# Shaping a nanobody against an antibiotic biosynthesis monooxygenase

The surface this nanobody covers runs from a helical stretch rich in charged side chains, through a loop, to neighbouring strands bearing hydrophobic ones. It belongs to an antibiotic biosynthesis monooxygenase from Streptosporangiaceae. All structures and outcomes here are computed predictions, and none has been tested at the bench.

The target sequence: MTVRVLLRYRGSEDEIGAAFHTISRKLQGTPGLLGSELWRDIGDSRAFVVSSEWTSREAFDTWERGPDHKATTQPLRPYHDSAGGRAFELVEVVAAYR

The starting nanobody: QVQLQESGGGLVQAGGSLRLSCAASGSITIIAAAGWYRQAPGKEREFVAGINYLNKTDYADSVKGRFTISRDNAKNTVYLQMNSLKPEDTAVYYCAVTDFFITYVGRDLEGELDYWGQGTQVTVSS

Modelled complex:
Amino acid sequence: MTVRVLLRYRGSEDEIGAAFHTISRKLQGTPGLLGSELWRDIGDSRAFVVSSEWTSREAFDTWERGPDHKATTQPLRPYHDSAGGRAFELVEVVAAYR
Amino acid sequence: QVQLQESGGGLVQAGGSLRLSCAASGSITIIAAAGWYRQAPGKEREFVAGINYLNKTDYADSVKGRFTISRDNAKNTVYLQMNSLKPEDTAVYYCAVTDFFITYVGRDLEGELDYWGQGTQVTVSS
Repeated sequence: MTVRVLLRYRGSEDEIGAAFHTISRKLQGTPGLLGSELWRDIGDSRAFVVSSEWTSREAFDTWERGPDHKATTQPLRPYHDSAGGRAFELVEVVAAYR
Repeated sequence: QVQLQESGGGLVQAGGSLRLSCAASGSITIIAAAGWYRQAPGKEREFVAGINYLNKTDYADSVKGRFTISRDNAKNTVYLQMNSLKPEDTAVYYCAVTDFFITYVGRDLEGELDYWGQGTQVTVSS
């Protein structure tokens, strides 16, 4: 089953966007990574989500345990948004429509 | 700059309880994962307890059922509640934390923890 990783950030769109693009270039070709998106909250222009989609939990786990995980994601580290207790979410896609 | 302030250690009689606290300050904005480790004289540092952002926990077999790790991100603090203490629990206890999100716990977590406290002595008298 595919999984999604959701990470919440707060800050300027320019800085978060630049960090997201830097990370995304490094992630190209990662086994099992299907894609990633940067979401801006419509009601709060300083609130953002990075959503990545993975072919399986195992693919994500393999990458997470790999040597490059922390260095690759570091550019967004200063912007973590811990308010509300949902800075990080890992979910399985159990149903979808297009 | 990240600073960890450990507190709550000391001398306690066997069967007693202690609560260790580890407060993080400085440039760290979230404790995404944390662990407690201990080192007795003449022994290697060993894993005691770990917790990740999803609140999954793991414990060394020697402390299961007696120790509880918890985290309060509003206070940027990690706790270790130690009950039913034994003389063999005597050690320097270290907290360690990271602000990188990690979904596993246990001994594999140790290598991901970026910031380490200076340690607090726990002494359990018989």

Numbering is sequential along each chain, with no antibody scheme applied. Every substitution is in the nanobody, and each variant is built from and compared with the current lead, initially the starting design.

## CDR3 between helix and strand

Is F to N at position 101, with T to M at position 103, a predicted upgrade? In CDR3, F101 nestles against the target's L7, H80, A87 and F88, while T103 hydrogen-bonds to the target's E64 and rests on F88. No, it's a downgrade, and the model cannot place the variant reliably. Asparagine probably fills the largely hydrophobic site poorly, and methionine lacks threonine's hydroxyl.

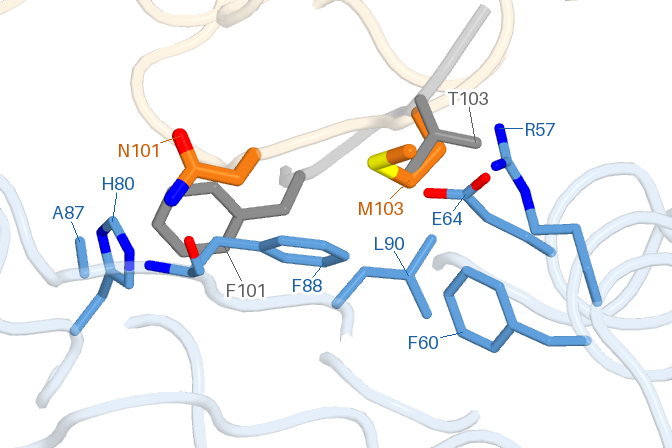
F to N at 101 and T to M at 103 near the target's E64, H80 and F88, with old side chains gray, new ones orange and target residues blue. Here and below, any dashes link polar atoms that lie close in one sampled model; the description keeps to bonds found in a majority of the models.

Does I to T at position 102, with Y to H at position 104, outperform the current lead in the model? I102 grazes the target's E64 and H69, and Y104 lies against its E64 and R65. No, it underperforms badly, with no dependable pose. Histidine's smaller ring may cover those long side chains less well, though the two substitutions cannot be separated.

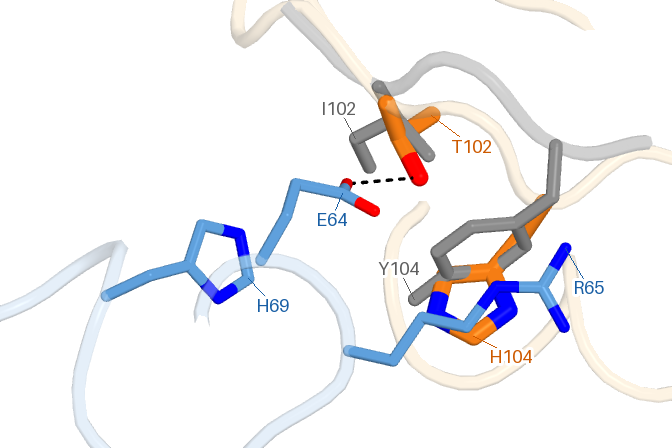
I to T at 102 and Y to H at 104 beside the target's E64, R65 and H69.

## CDR1, CDR2 and the target's loop

Does T to N at position 29, with I to V at position 30, leave less predicted affinity? In CDR1, T29 only brushes the target's H80 and S82, and I30 leans on S82. No, it holds more, and this variant becomes the current lead. N29 hydrogen-bonds to the backbone of H80 and, through its own backbone, to S82. V30 keeps the S82 contact, while the nanobody's D99 loses its backbone bond to H80. Asparagine's amide suits exposed backbone and plausibly helps, though valine may contribute.

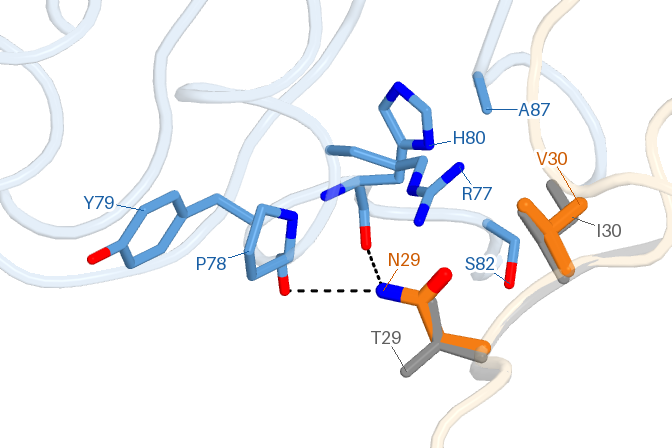
T to N at 29 and I to V at 30 near the target's H80 and S82.

Is N to S at position 29, with F to Y at position 101, an upgrade for modelled binding? N29 bonds to the target's H80 and S82, and F101 occupies the site by L7 and F88. No, it's a steep downgrade. S29 bonds only to S82. Y101 touches the same residues as phenylalanine, but the nanobody's Y53 loses its bond to the target's R86 backbone and its packing on A87. Serine may be too short, and the added hydroxyl may disturb nearby packing.

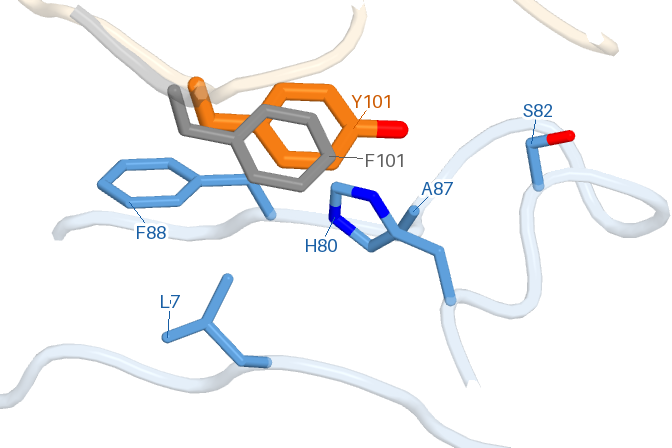
F to Y at 101 among the target's L7, H80, A87 and F88.

Can we say that N to T at position 29, with D to E at position 99, is predicted to beat the current lead? N29 holds the target's H80 and S82, and D99 in CDR3 forms a salt bridge with its R77. No, it underperforms. T29 bonds only to S82, and E99 gives up the bridge, just skimming H80. The nanobody's E112 gains contacts with the target's H69 and R77, but Y53 loses its bonds to the backbone of G85, R86 and A87. Keeping the charge apparently does not preserve the geometry.

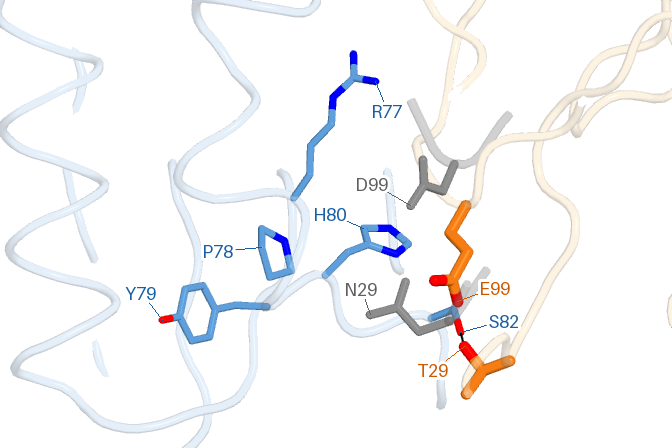
N to T at 29 and D to E at 99 near the target's R77, H80 and S82.

Does Y to L at position 53, with D to A at position 99, lower the expected affinity? Y53 in CDR2 bonds to the target's backbone from G85 to A87 and packs against A87 and F88, while D99 pairs with R77. Yes, it retains less. L53 scarcely reaches A87, and A99 makes only a backbone bond to H80. The nanobody's F100 trades the target's K70 for Y9, T73 and H80, and N29 loses its H80 and S82 bonds. Removing both a hydroxyl and a charge probably loosens this side of the interface.

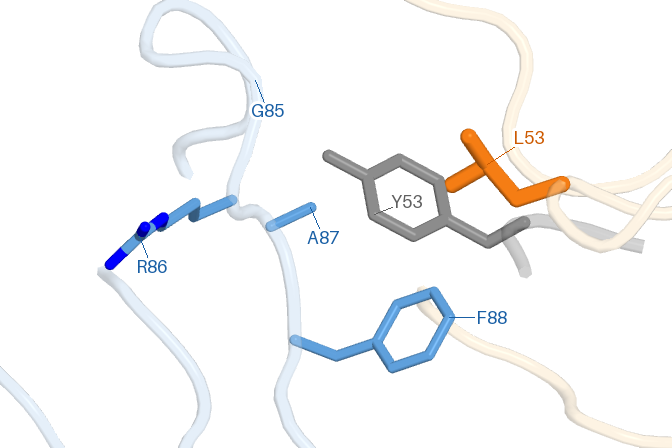
Y to L at 53 beside the target's G85, R86, A87 and F88.

## The helical face and its strand neighbours

Is Y to V at position 104, with D to E at position 108, a computed upgrade? Y104 covers the target's E64 and R65, and D108, also in CDR3, forms a salt bridge with R65. No, it's a large downgrade, with no trustworthy placement. Glutamate keeps the charge, so the loss of tyrosine's broad ring is the likelier cause.

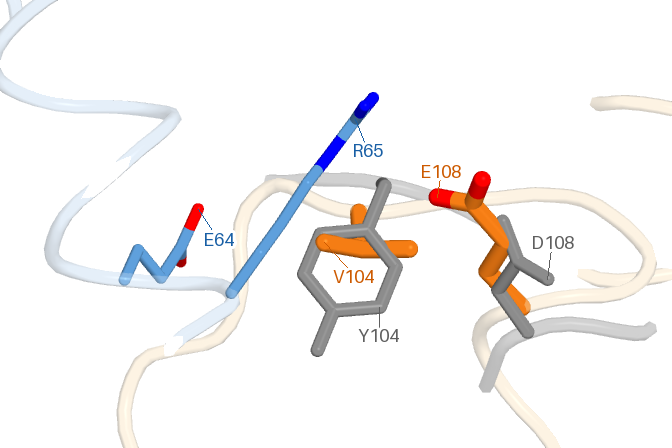
Y to V at 104 and D to E at 108 by the target's E64 and R65.

Does D to F at position 99, with Y to A at position 104, come out ahead in the prediction? D99 pairs with the target's R77, and Y104 rests on E64 and R65. No, it falls far behind, and its pose is uncertain. Phenylalanine cannot form a salt bridge and alanine offers little surface, so either could be responsible.

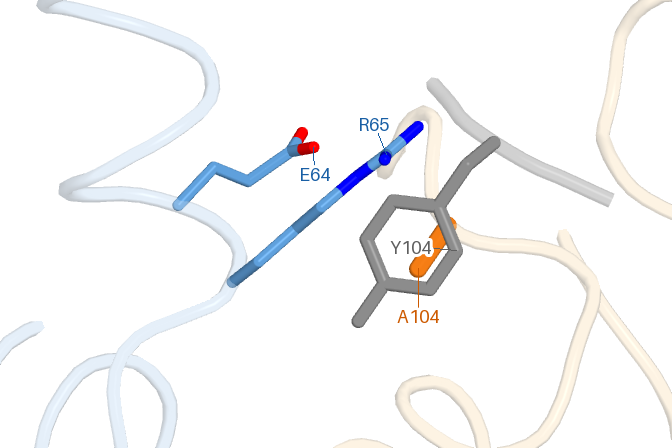
Y to A at 104 next to the target's E64 and R65.

Does F to G at position 100, with F to Y at position 101, retain less modelled affinity? F100 lies along the target's K70 and R77, and F101 meets L7, H80, A87 and F88. Yes, much less, and no convincing complex emerges. Glycine removes a side chain and may slacken CDR3, just as its neighbour brings a polar group to a largely hydrophobic site.

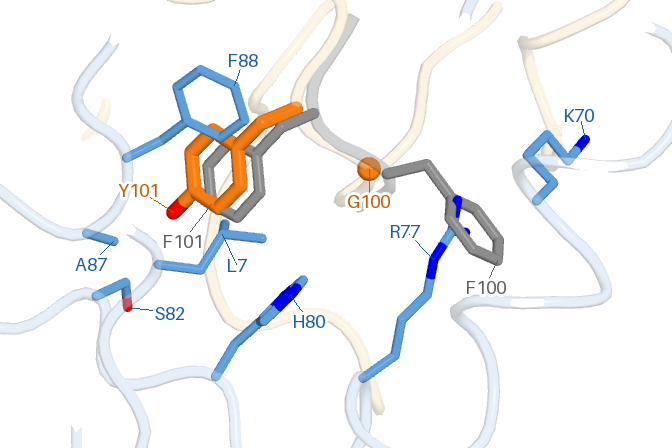
F to G at 100 and F to Y at 101 near the target's L7, K70, R77 and F88.

Is Y to F at position 104, with D to L at position 108, a predicted step up? Both original residues contact the target's R65, and Y104 also touches E64. No, it's a long step down, without a settled pose. The ring survives, but the hydroxyl and the negative charge go, which probably leaves too little polarity for this charged patch.

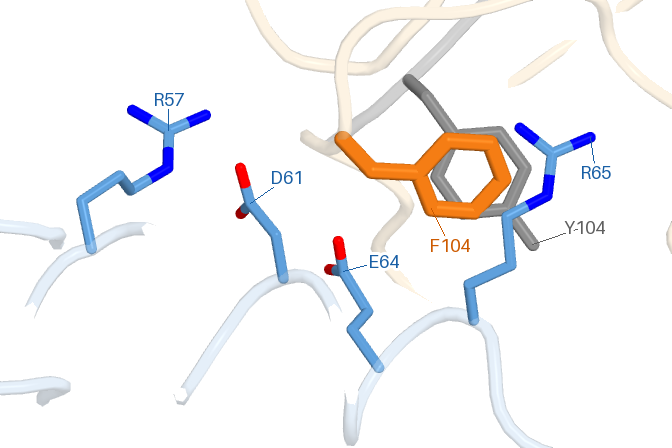
Y to F at 104 near the target's D61, E64 and R65.

Does L to I at position 54, with Y to P at position 104, outperform the current lead computationally? L54 in CDR2 packs against the target's F88, and Y104 against E64 and R65. No, it underperforms by a wide margin and cannot be positioned with confidence. Proline removes the ring and constrains the backbone, a likelier disruption than the change in branching at 54.

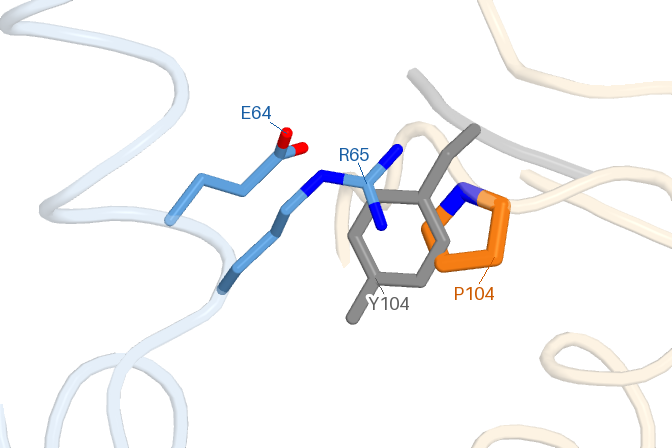
Y to P at 104 beside the target's E64 and R65.

## CDR2 and CDR3 across the site

Does K to G at position 56, with F to N at position 100, cost predicted affinity? K56 in CDR2 makes no lasting target contact, while F100 rests on the target's K70 and R77. No, it holds more, and both substitutions join the current lead. N100 keeps that packing and adds hydrogen bonds to T73 and R77, suggesting that an amide suits this polar helix. G56 stays clear of the target but could help indirectly.

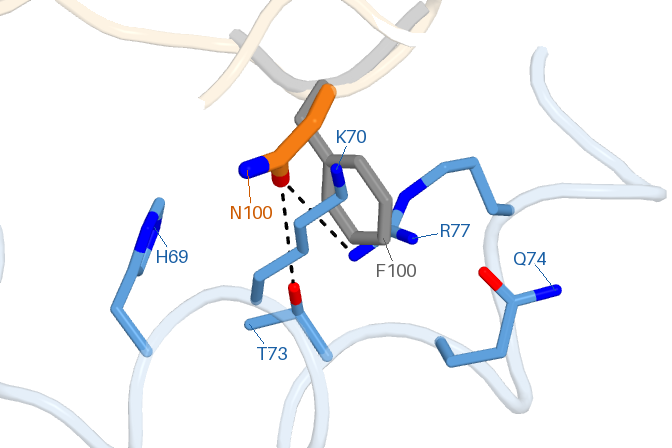
F to N at 100 among the target's K70, T73 and R77.

Is N to G at position 55, with D to E at position 108, an upgrade in the model? N55 in CDR2 has no steady partner on the target, and D108 pairs with its R65. Yes, it's an upgrade, and both carry forward. E108 keeps the salt bridge, G55 stays out of contact, and the nanobody's N29 loses its bond to the target's H80 backbone. The contacts don't explain the gain. Glutamate's success here does suggest that valine at 104 drove the earlier loss.

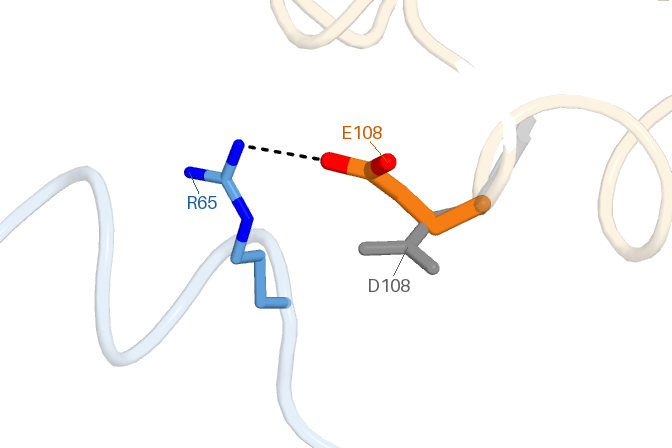
D to E at 108 facing the target's R65.

Is N to F at position 100, with F to Y at position 101, expected to beat the current lead? N100 packs on the target's K70 and R77 and bonds to T73, while F101 contacts L7, H80, A87 and F88. No, it underperforms heavily. F100 lies against H69, T73 and R77 without the hydrogen bond, and Y101 loses L7 and H80. The nanobody's E112 picks up the target's H69 and R77, but N29 loses its bonds to R77, P78 and S82. The bulkier pair seems to shift the whole fit.

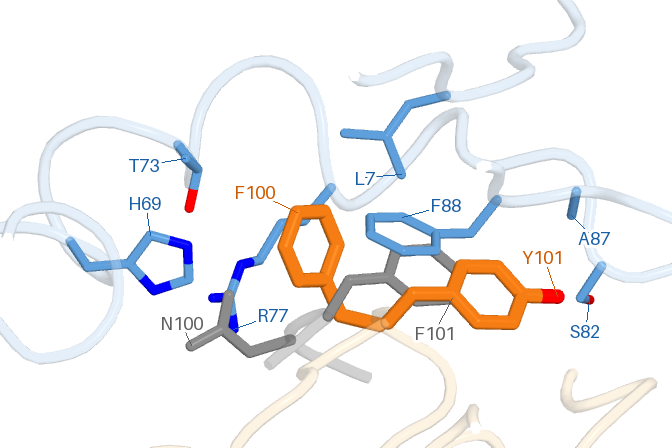
N to F at 100 and F to Y at 101 near the target's T73, R77, A87 and F88.

Does Y to R at position 53, with F to Y at position 101, keep less computed affinity? Y53 lines the target from G85 to F88, and F101 shares its A87 and F88 contacts. Yes, far less, with no reliable binding geometry. Flexible arginine is probably a poor stand-in for the ring, and tyrosine at 101 again accompanies a large loss.

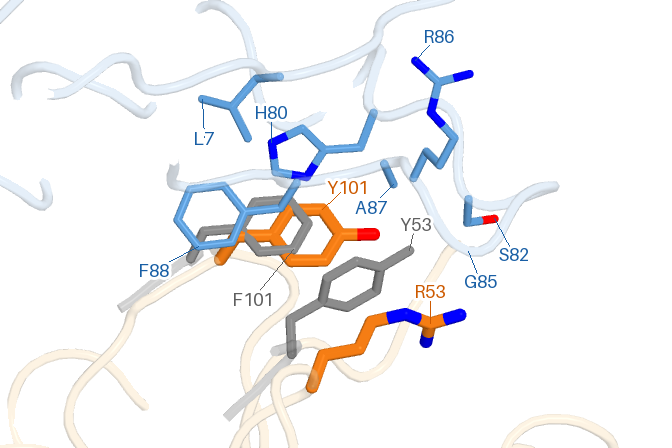
Y to R at 53 and F to Y at 101 by the target's G85, R86, A87 and F88.

Is I to W at position 102, with T to V at position 103, a predicted upgrade? I102 packs against the target's E64, and T103 bonds to E64 and touches F88. No, it's a severe downgrade, and the pose is unresolved. Valine copies threonine's shape without its hydroxyl, while tryptophan may crowd the helix.

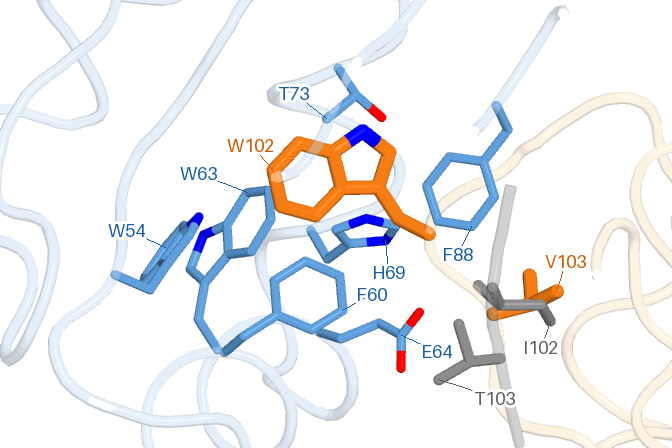
I to W at 102 and T to V at 103, laid onto the current lead's pose, near the target's F60, E64, H69 and F88.

## The whole interface

The best design overall carries N29, V30, G55, G56, N100 and E108. It is predicted to bind far better than the starting nanobody, with a confidently modelled interface.

Its sequence: QVQLQESGGGLVQAGGSLRLSCAASGSINVIAAAGWYRQAPGKEREFVAGINYLGGTDYADSVKGRFTISRDNAKNTVYLQMNSLKPEDTAVYYCAVTDNFITYVGRELEGELDYWGQGTQVTVSS

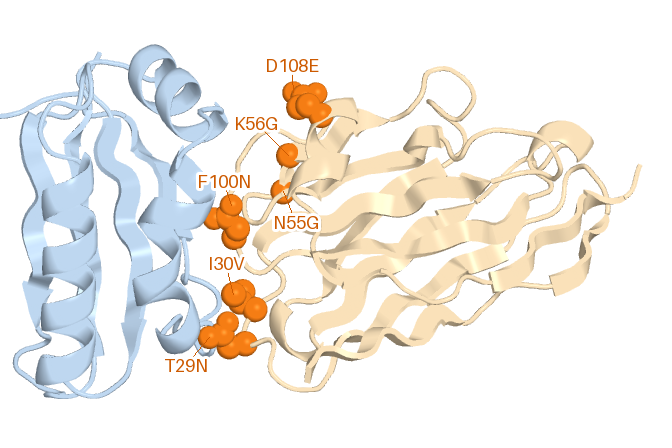
The final complex, with the target pale blue, the nanobody pale orange and side chains that differ from the start as orange spheres.

Because substitutions always come in pairs, individual preferences remain inferences. At the hydrophobic centre, the predictions favor phenylalanine at nanobody position 101, against the target's L7, H80, A87 and F88, with L54 nearby on F88 and L90. Along the loop, they favor tyrosine at 53, bonding to the target's backbone from G85 to A87, and asparagine at 29, which ends up bonding to R77, P78 and S82, with a small hydrophobic V30 beside it.

On the helical face, the predictions favor polar and acidic partners. The nanobody's N100 bonds to the target's T73, T103 bonds to E64 with I102 packed alongside, Y104 covers E64 and R65, and E108 and D114 pair with R65 and K70 respectively. Glycine is accommodated at 55 and 56, which lack steady contacts.

The predictions argue against tyrosine at 101, any tested replacement of Y53 or Y104, losing the hydroxyl at 103, and serine or threonine in place of N29. Variants that replace D99 also fare worse, although its salt bridge is not among the final contacts. Overall, they favor keeping the aromatic residues at 53, 101 and 104 and surrounding them with side chains that can hydrogen-bond or pair charges.